Biochemist: The target is a DUF6883 domain-containing protein from Cytophagales: MPGRENAIVEDSKIAGYLLNLQHPDGRSKAGFFLRAGFGLGQAEEFRELLLRQAMWHQVSKTEQTKFGTKYIIDGIVETPHHFSFNLRTVWMLGADSEQPKLVTAYPLTP

The starting minibinder is: MELSPELKQQIGAFYVDAMFRGEPEAIALLDEFLAYLRRMQREGGTVEQVERFFDRIMARYRALQ

Predicted starting complex, target first:
Amino acid sequence: MPGRENAIVEDSKIAGYLLNLQHPDGRSKAGFFLRAGFGLGQAEEFRELLLRQAMWHQVSKTEQTKFGTKYIIDGIVETPHHFSFNLRTVWMLGADSEQPKLVTAYPLTP
Amino acid sequence: MELSPELKQQIGAFYVDAMFRGEPEAIALLDEFLAYLRRMQREGGTVEQVERFFDRIMARYRALQ
Repeated sequence: MPGRENAIVEDSKIAGYLLNLQHPDGRSKAGFFLRAGFGLGQAEEFRELLLRQAMWHQVSKTEQTKFGTKYIIDGIVETPHHFSFNLRTVWMLGADSEQPKLVTAYPLTP
Repeated sequence: MELSPELKQQIGAFYVDAMFRGEPEAIALLDEFLAYLRRMQREGGTVEQVERFFDRIMARYRALQ
């Protein structure tokens, strides 16, 4: 992924979306990650897990959009409860940017 | 306590399946297993205890069909 070393996960994406049970579009994802052991007290651990996906895993798929390029990265992660699953992360690199930003994350079925 | 990679993946498969299914009974079984797993980690339980409990949970989960 171009700019992977500059990738960012915005604080609002973690606390306001992926770990926010009251977010109308993200609450199912929040339920998943919270039960996996990524509570708000583990938000930095969760951020680092997402950034490692961007840094060390190969791009599985790319999608062109009018706002830039989406990069889809899949990789096995281990949870704080010591089980593992395949996580998909989606990153947006804007046309004029060198810093991919996390769009979303969700588990893949086995 | 150190779970085998195979057991970690089996627990992960259960976790993902139960969360996709989303039914209250499936989520309740998942929460019961996760509470047990956390207790065993906290109290120094054995891998054998976790495996036996997981097998019982999976039998109950399959019966929800």

How does it sit?

Structural biologist: Its first helix lies across the target's Phe32, Phe83 and Pro107 to Pro110. Binder Lys8 forms a salt bridge with target Glu78, and on the second helix Asp31 forms another with target Arg35. All structures and binding effects here are computed and would need experimental confirmation.

Biochemist: Do Y15V and E25A together strengthen or weaken the complex?

Structural biologist: They strengthen it greatly in the prediction, and become the baseline. Binder Tyr15 hydrogen-bonded to the target backbone and touched Phe32, Arg35, Ala36 and Phe83; valine keeps just the phenylalanines. Binder Leu30 now reaches target Arg35, so a smaller side chain may let the helices settle. Position 25 makes no steady contact, but may contribute.

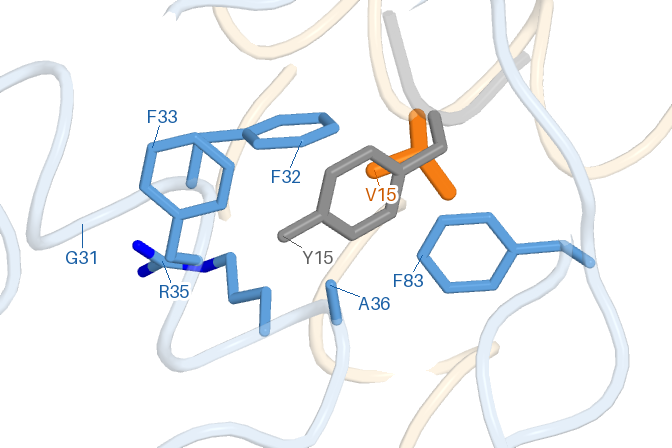
Y15V near target Phe32 and Phe83, with the old side chain gray, the new one orange and target residues blue. Each close-up shows one of several predicted models, with close polar atoms joined by dashes; a bond that most other predictions lack is treated as absent in the text.

Biochemist: Is the I11V, D31G, L34Y variant worth pursuing?

Structural biologist: No, it is predicted to bind far worse, with no reliable placement. Binder Ile11 rested on target Phe83, and Asp31 and Leu34 on target Arg35. Glycine removes the salt bridge and can destabilize helices, though any of these changes could matter.

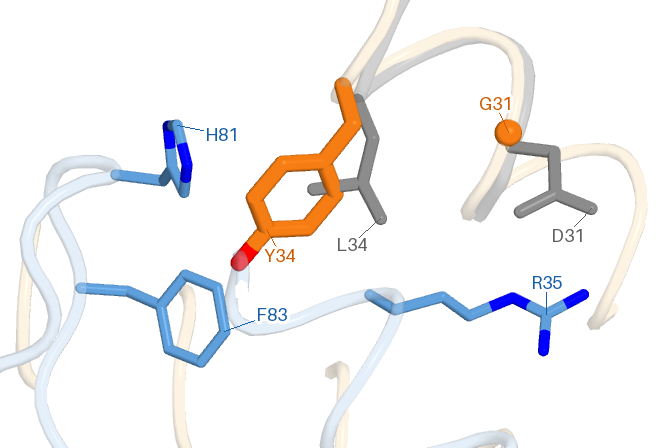
L34Y and D31G overlaid on the earlier pose, by target Arg35, His81 and Phe83.

Biochemist: What is the net effect of M1I, V16I and F20I?

Structural biologist: A predicted loss. Binder Ile16 keeps valine's contacts with target Phe32, Pro107 and Thr109, while Ile20 only grazes the Thr109 that Phe20 leaned on. Position 1 stays off the interface. The cause is unclear.

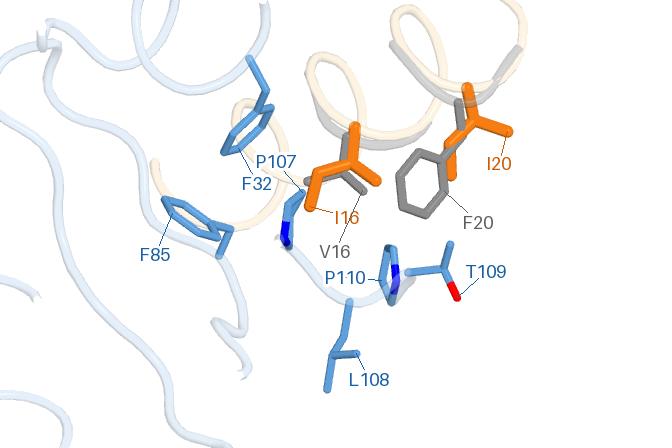
V16I and F20I near target Phe32, Pro107 and Thr109.

Biochemist: How does D31S alter the interaction?

Structural biologist: The modelled interaction is greatly diminished, and no dependable pose emerges. This lone change implicates binder Asp31 directly, probably because short, neutral serine cannot replace its charge pairing with target Arg35.

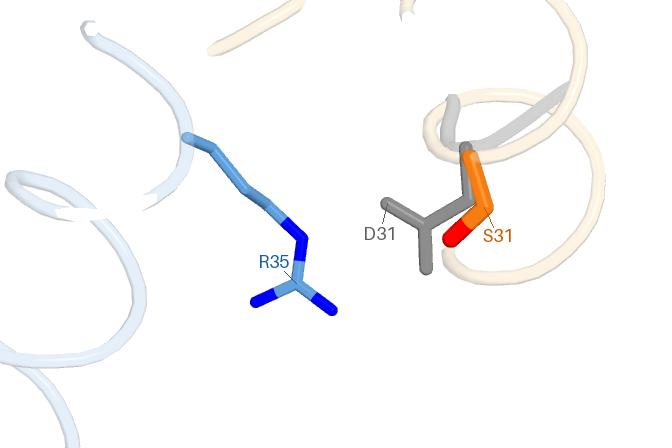
D31S overlaid on the earlier pose, by target Arg35.

Biochemist: Tell me if P5E, F20A and Q41F compromise binding.

Structural biologist: They don't; predicted binding improves, and they join the baseline. Binder Phe41 gives up glutamine's hydrogen bond to target His82 but still lies against it, and Leu34 gains target Phe83. That added packing may help. Binder Ala20 loses target Thr109 and Glu5 comes near the like-charged target Glu78, so not every change need be beneficial.

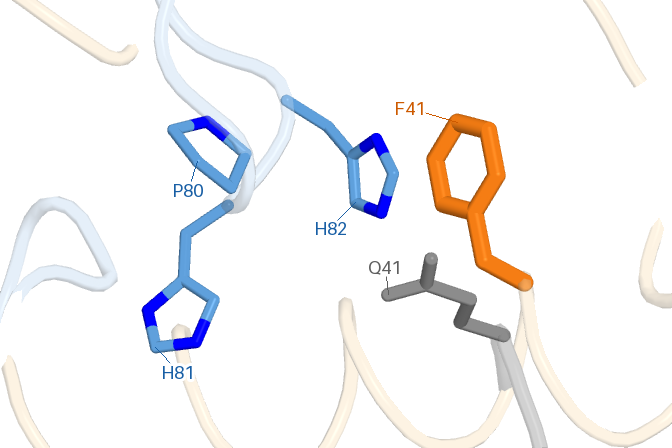
Q41F beside target His81 and His82.

Biochemist: Does K8S strengthen or weaken the complex?

Structural biologist: It is predicted to weaken it. Binder Ser8 keeps the backbone hydrogen bond to target Ser84 and adds side-chain bonds there. Those apparently cannot replace lysine's salt bridge to target Glu78 and its long chain's packing on His82 and Phe83.

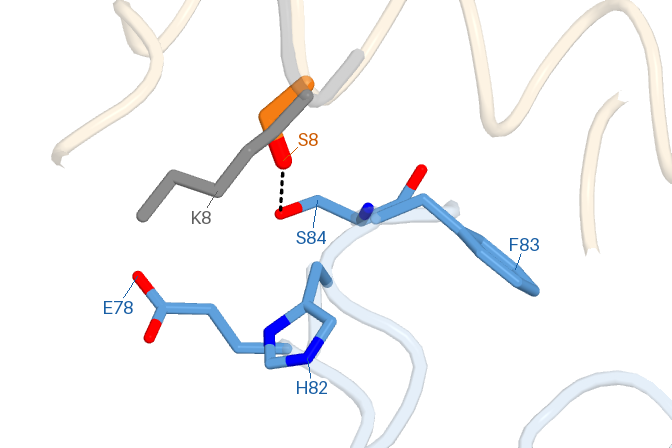
K8S among target Glu78, His82, Phe83 and Ser84.

Biochemist: Is M19L with F41Y worth pursuing?

Structural biologist: No, expected binding is far worse. Binder Leu19 retains target Phe32 and Arg35 but loses Gly31, perhaps lacking methionine's flexible reach. Binder Tyr41 touches target His82 as phenylalanine did, though its added hydroxyl could also be costly.

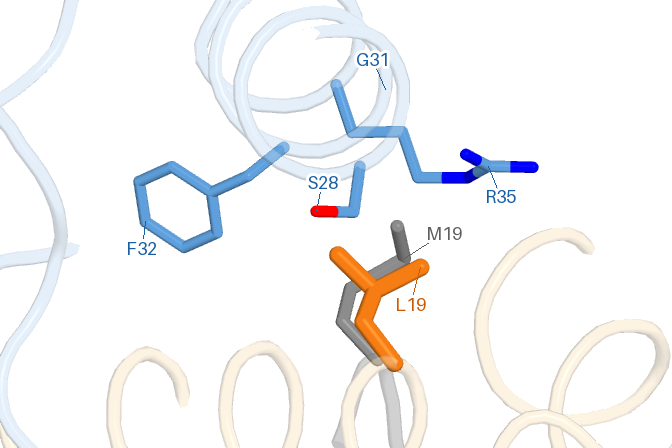
M19L against target Gly31, Phe32 and Arg35.

Biochemist: What is the net effect of K8L and M19D?

Structural biologist: A large computed loss, leaving the binding position uncertain. Binder Leu8 cannot pair with target Glu78, and Asp19 puts a charge where methionine covered target Gly31 and Phe32. Either could be responsible.

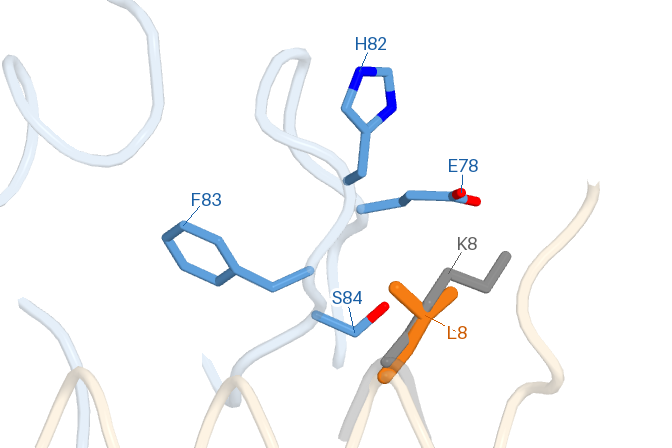
K8L overlaid on the earlier pose, near target Glu78 and Phe83.

Biochemist: How do I27V, L34M and L37M alter the interaction?

Structural biologist: It is diminished in the prediction. Binder position 34 keeps target Phe83 but trades Arg35 for His81, Met37 loosens leucine's hold on target His82, and Arg38 loses target His81. Position 27 only brushes target Arg35 either way. The second helix seems less snugly seated.

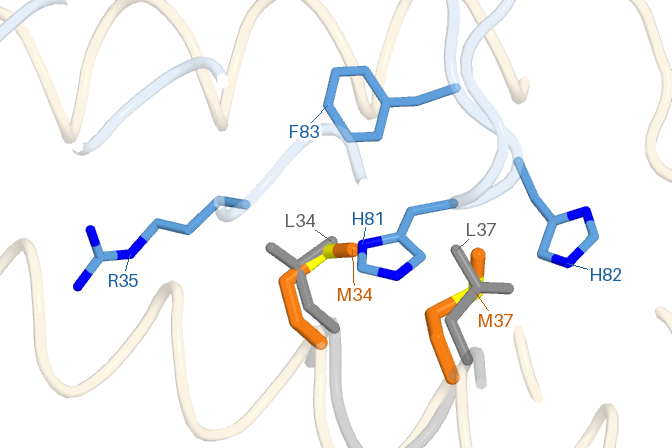
L34M and L37M by target Arg35, His81, His82 and Phe83.

Biochemist: Does F53E compromise binding?

Structural biologist: No, it strengthens predicted binding and enters the baseline. Position 53, on the binder's third helix, has no steady target contact before or after. Binder Lys8 loses its packing on target Glu78 but keeps the salt bridge. The contacts don't explain the gain.

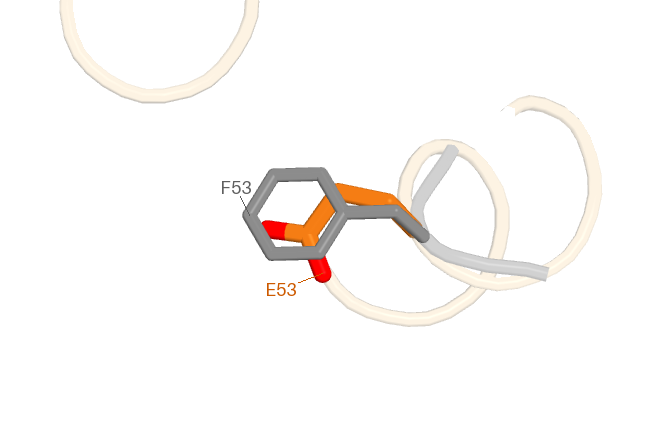
F53E, with no target residue close enough to draw.

Biochemist: Does A26E strengthen or weaken the complex?

Structural biologist: It strengthens the modelled complex, so it is carried forward. Neither residue at this second-helix position steadily touches the target, and binder Leu30 slips from target Arg35. Extra negative charge might suit that arginine at a distance, but that is conjecture.

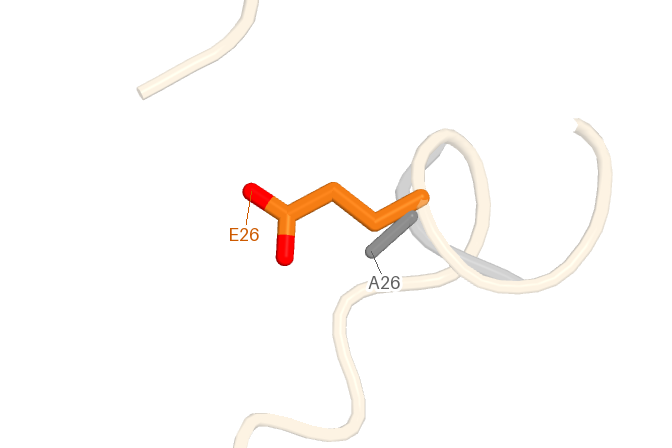
A26E, with no target residue within drawing range.

Biochemist: Is the L30Q, R38L, F41H variant worth pursuing?

Structural biologist: No, it is expected to bind far worse, even though binder Gln30 gains a hydrogen bond to target Arg35. Binder Leu38 and His41 still meet target His81 and His82, respectively. The contacts offer no clear culprit.

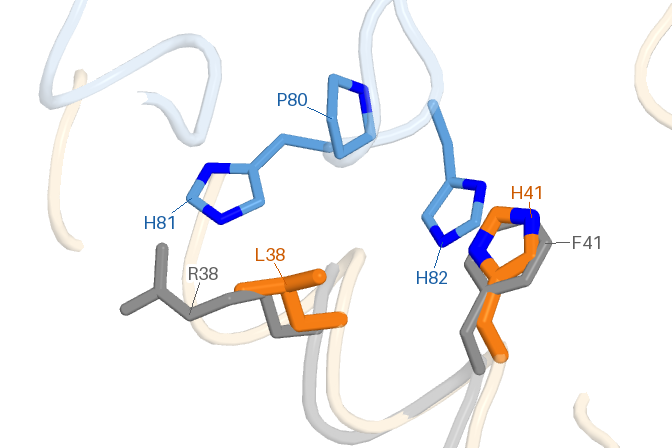
R38L and F41H beside target His81 and His82.

Biochemist: What is the net effect of A13H, I27F and L37Y?

Structural biologist: A large predicted loss. Binder His13 stays on target Pro110, Phe27 drifts clear of target Arg35, and Tyr37 adds a hydrogen bond to target His82's backbone. Binder Lys8 and Val16 gain packing, but Leu34 loses target Phe83. The bulkier rings may shift the helices.

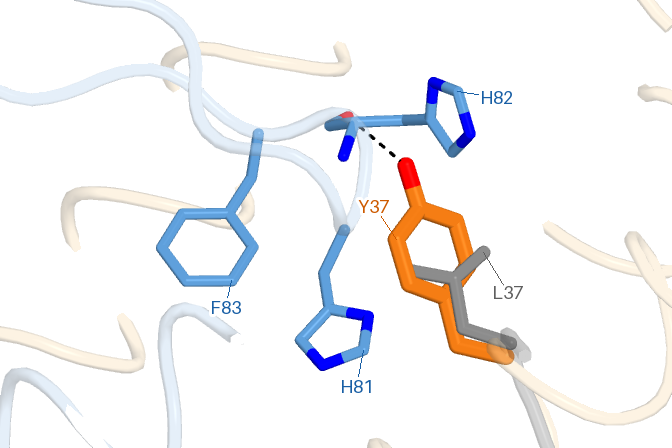
L37Y near target His81, His82 and Phe83.

Biochemist: How do I11L, D31A and F41Y alter the interaction?

Structural biologist: The computed interaction is greatly diminished. Binder Ala31 loses the salt bridge to target Arg35, the likeliest cause given D31S. Binder Leu11 also only skims target Phe83, where isoleucine packed, while Tyr41 stays on target His82.

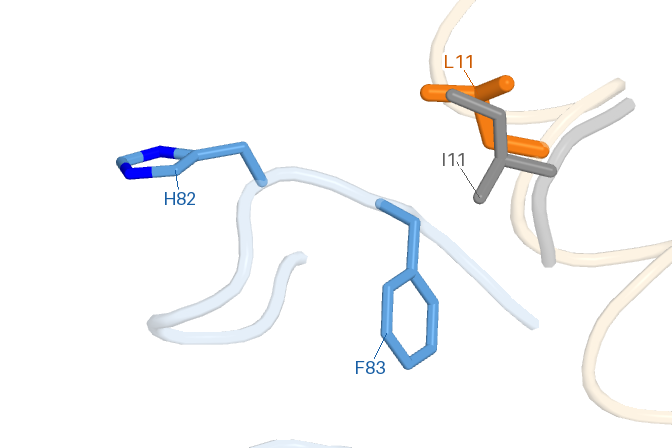
I11L beside target His82 and Phe83.

Biochemist: Tell me if Q9H and F41L compromise binding.

Structural biologist: Yes, severely, by prediction. Binder position 9 hardly touches target Ser84 with either residue. Binder Leu41 contacts target His81 as well as His82, but Leu37 loses His82. Phenylalanine's flat ring may fit better, though this round doesn't isolate it.

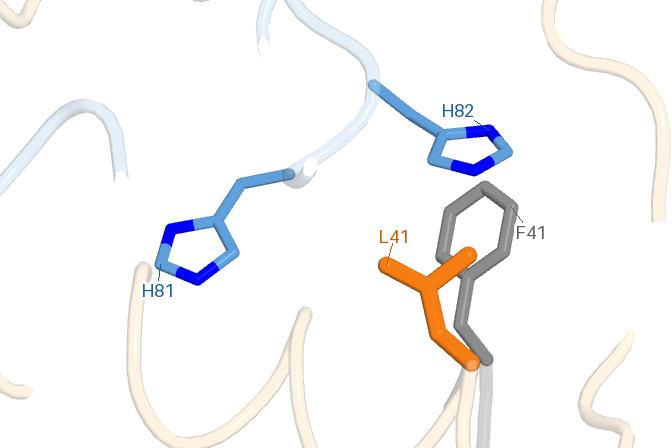
F41L against target His81 and His82.

Biochemist: Do E5A, I11T and V16T strengthen or weaken the complex?

Structural biologist: Neither; predicted binding is about the same, and the baseline stands. Binder Ala5 removes the like charge near target Glu78, Thr11 keeps target Phe83, and Thr16 holds target Pro107 and Thr109 but loses Phe32. Threonine's similar branching may be tolerated, or the effects may cancel.

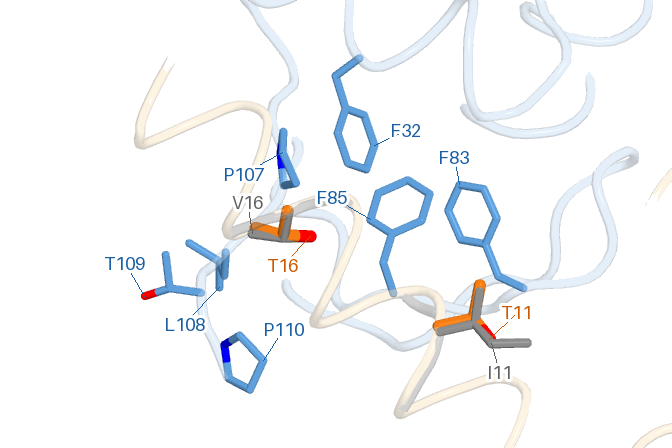
V16T and I11T near target Phe32, Phe83, Pro107 and Thr109.

Biochemist: Which design is best overall?

Structural biologist: The one carrying P5E, Y15V, F20A, E25A, A26E, Q41F and F53E, with a confidently modelled interface and far better predicted binding than the start: MELSEELKQQIGAFVVDAMARGEPAEIALLDEFLAYLRRMFREGGTVEQVEREFDRIMARYRALQ

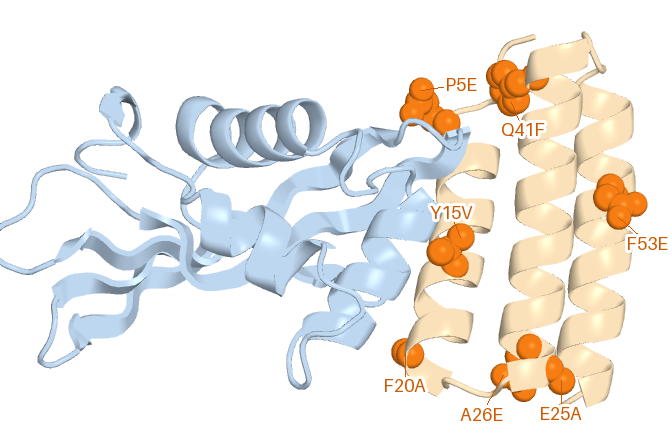
The final complex, target pale blue and binder pale orange, with side chains that differ from the start as orange spheres.

Biochemist: So what does this target want from a binder?

Structural biologist: The predictions most clearly favor Asp31 opposite target Arg35, and Lys8 reaching target Glu78 and Phe83. From grouped changes, they favor compact branched residues at binder positions 11, 15 and 16 over target Phe32, Phe83 and Pro107, and flexible Met19 over target Gly31. On the second helix, they favor Leu34 against target Arg35 and Phe83, with Leu37 and Phe41 against target His82. Away from the interface, glutamates at binder positions 26 and 53 help for uncertain reasons.

The predictions argue against neutralizing either salt bridge. More tentatively, they disfavor replacing Met19 or Phe41, or trading packing for extra hydrogen bonds.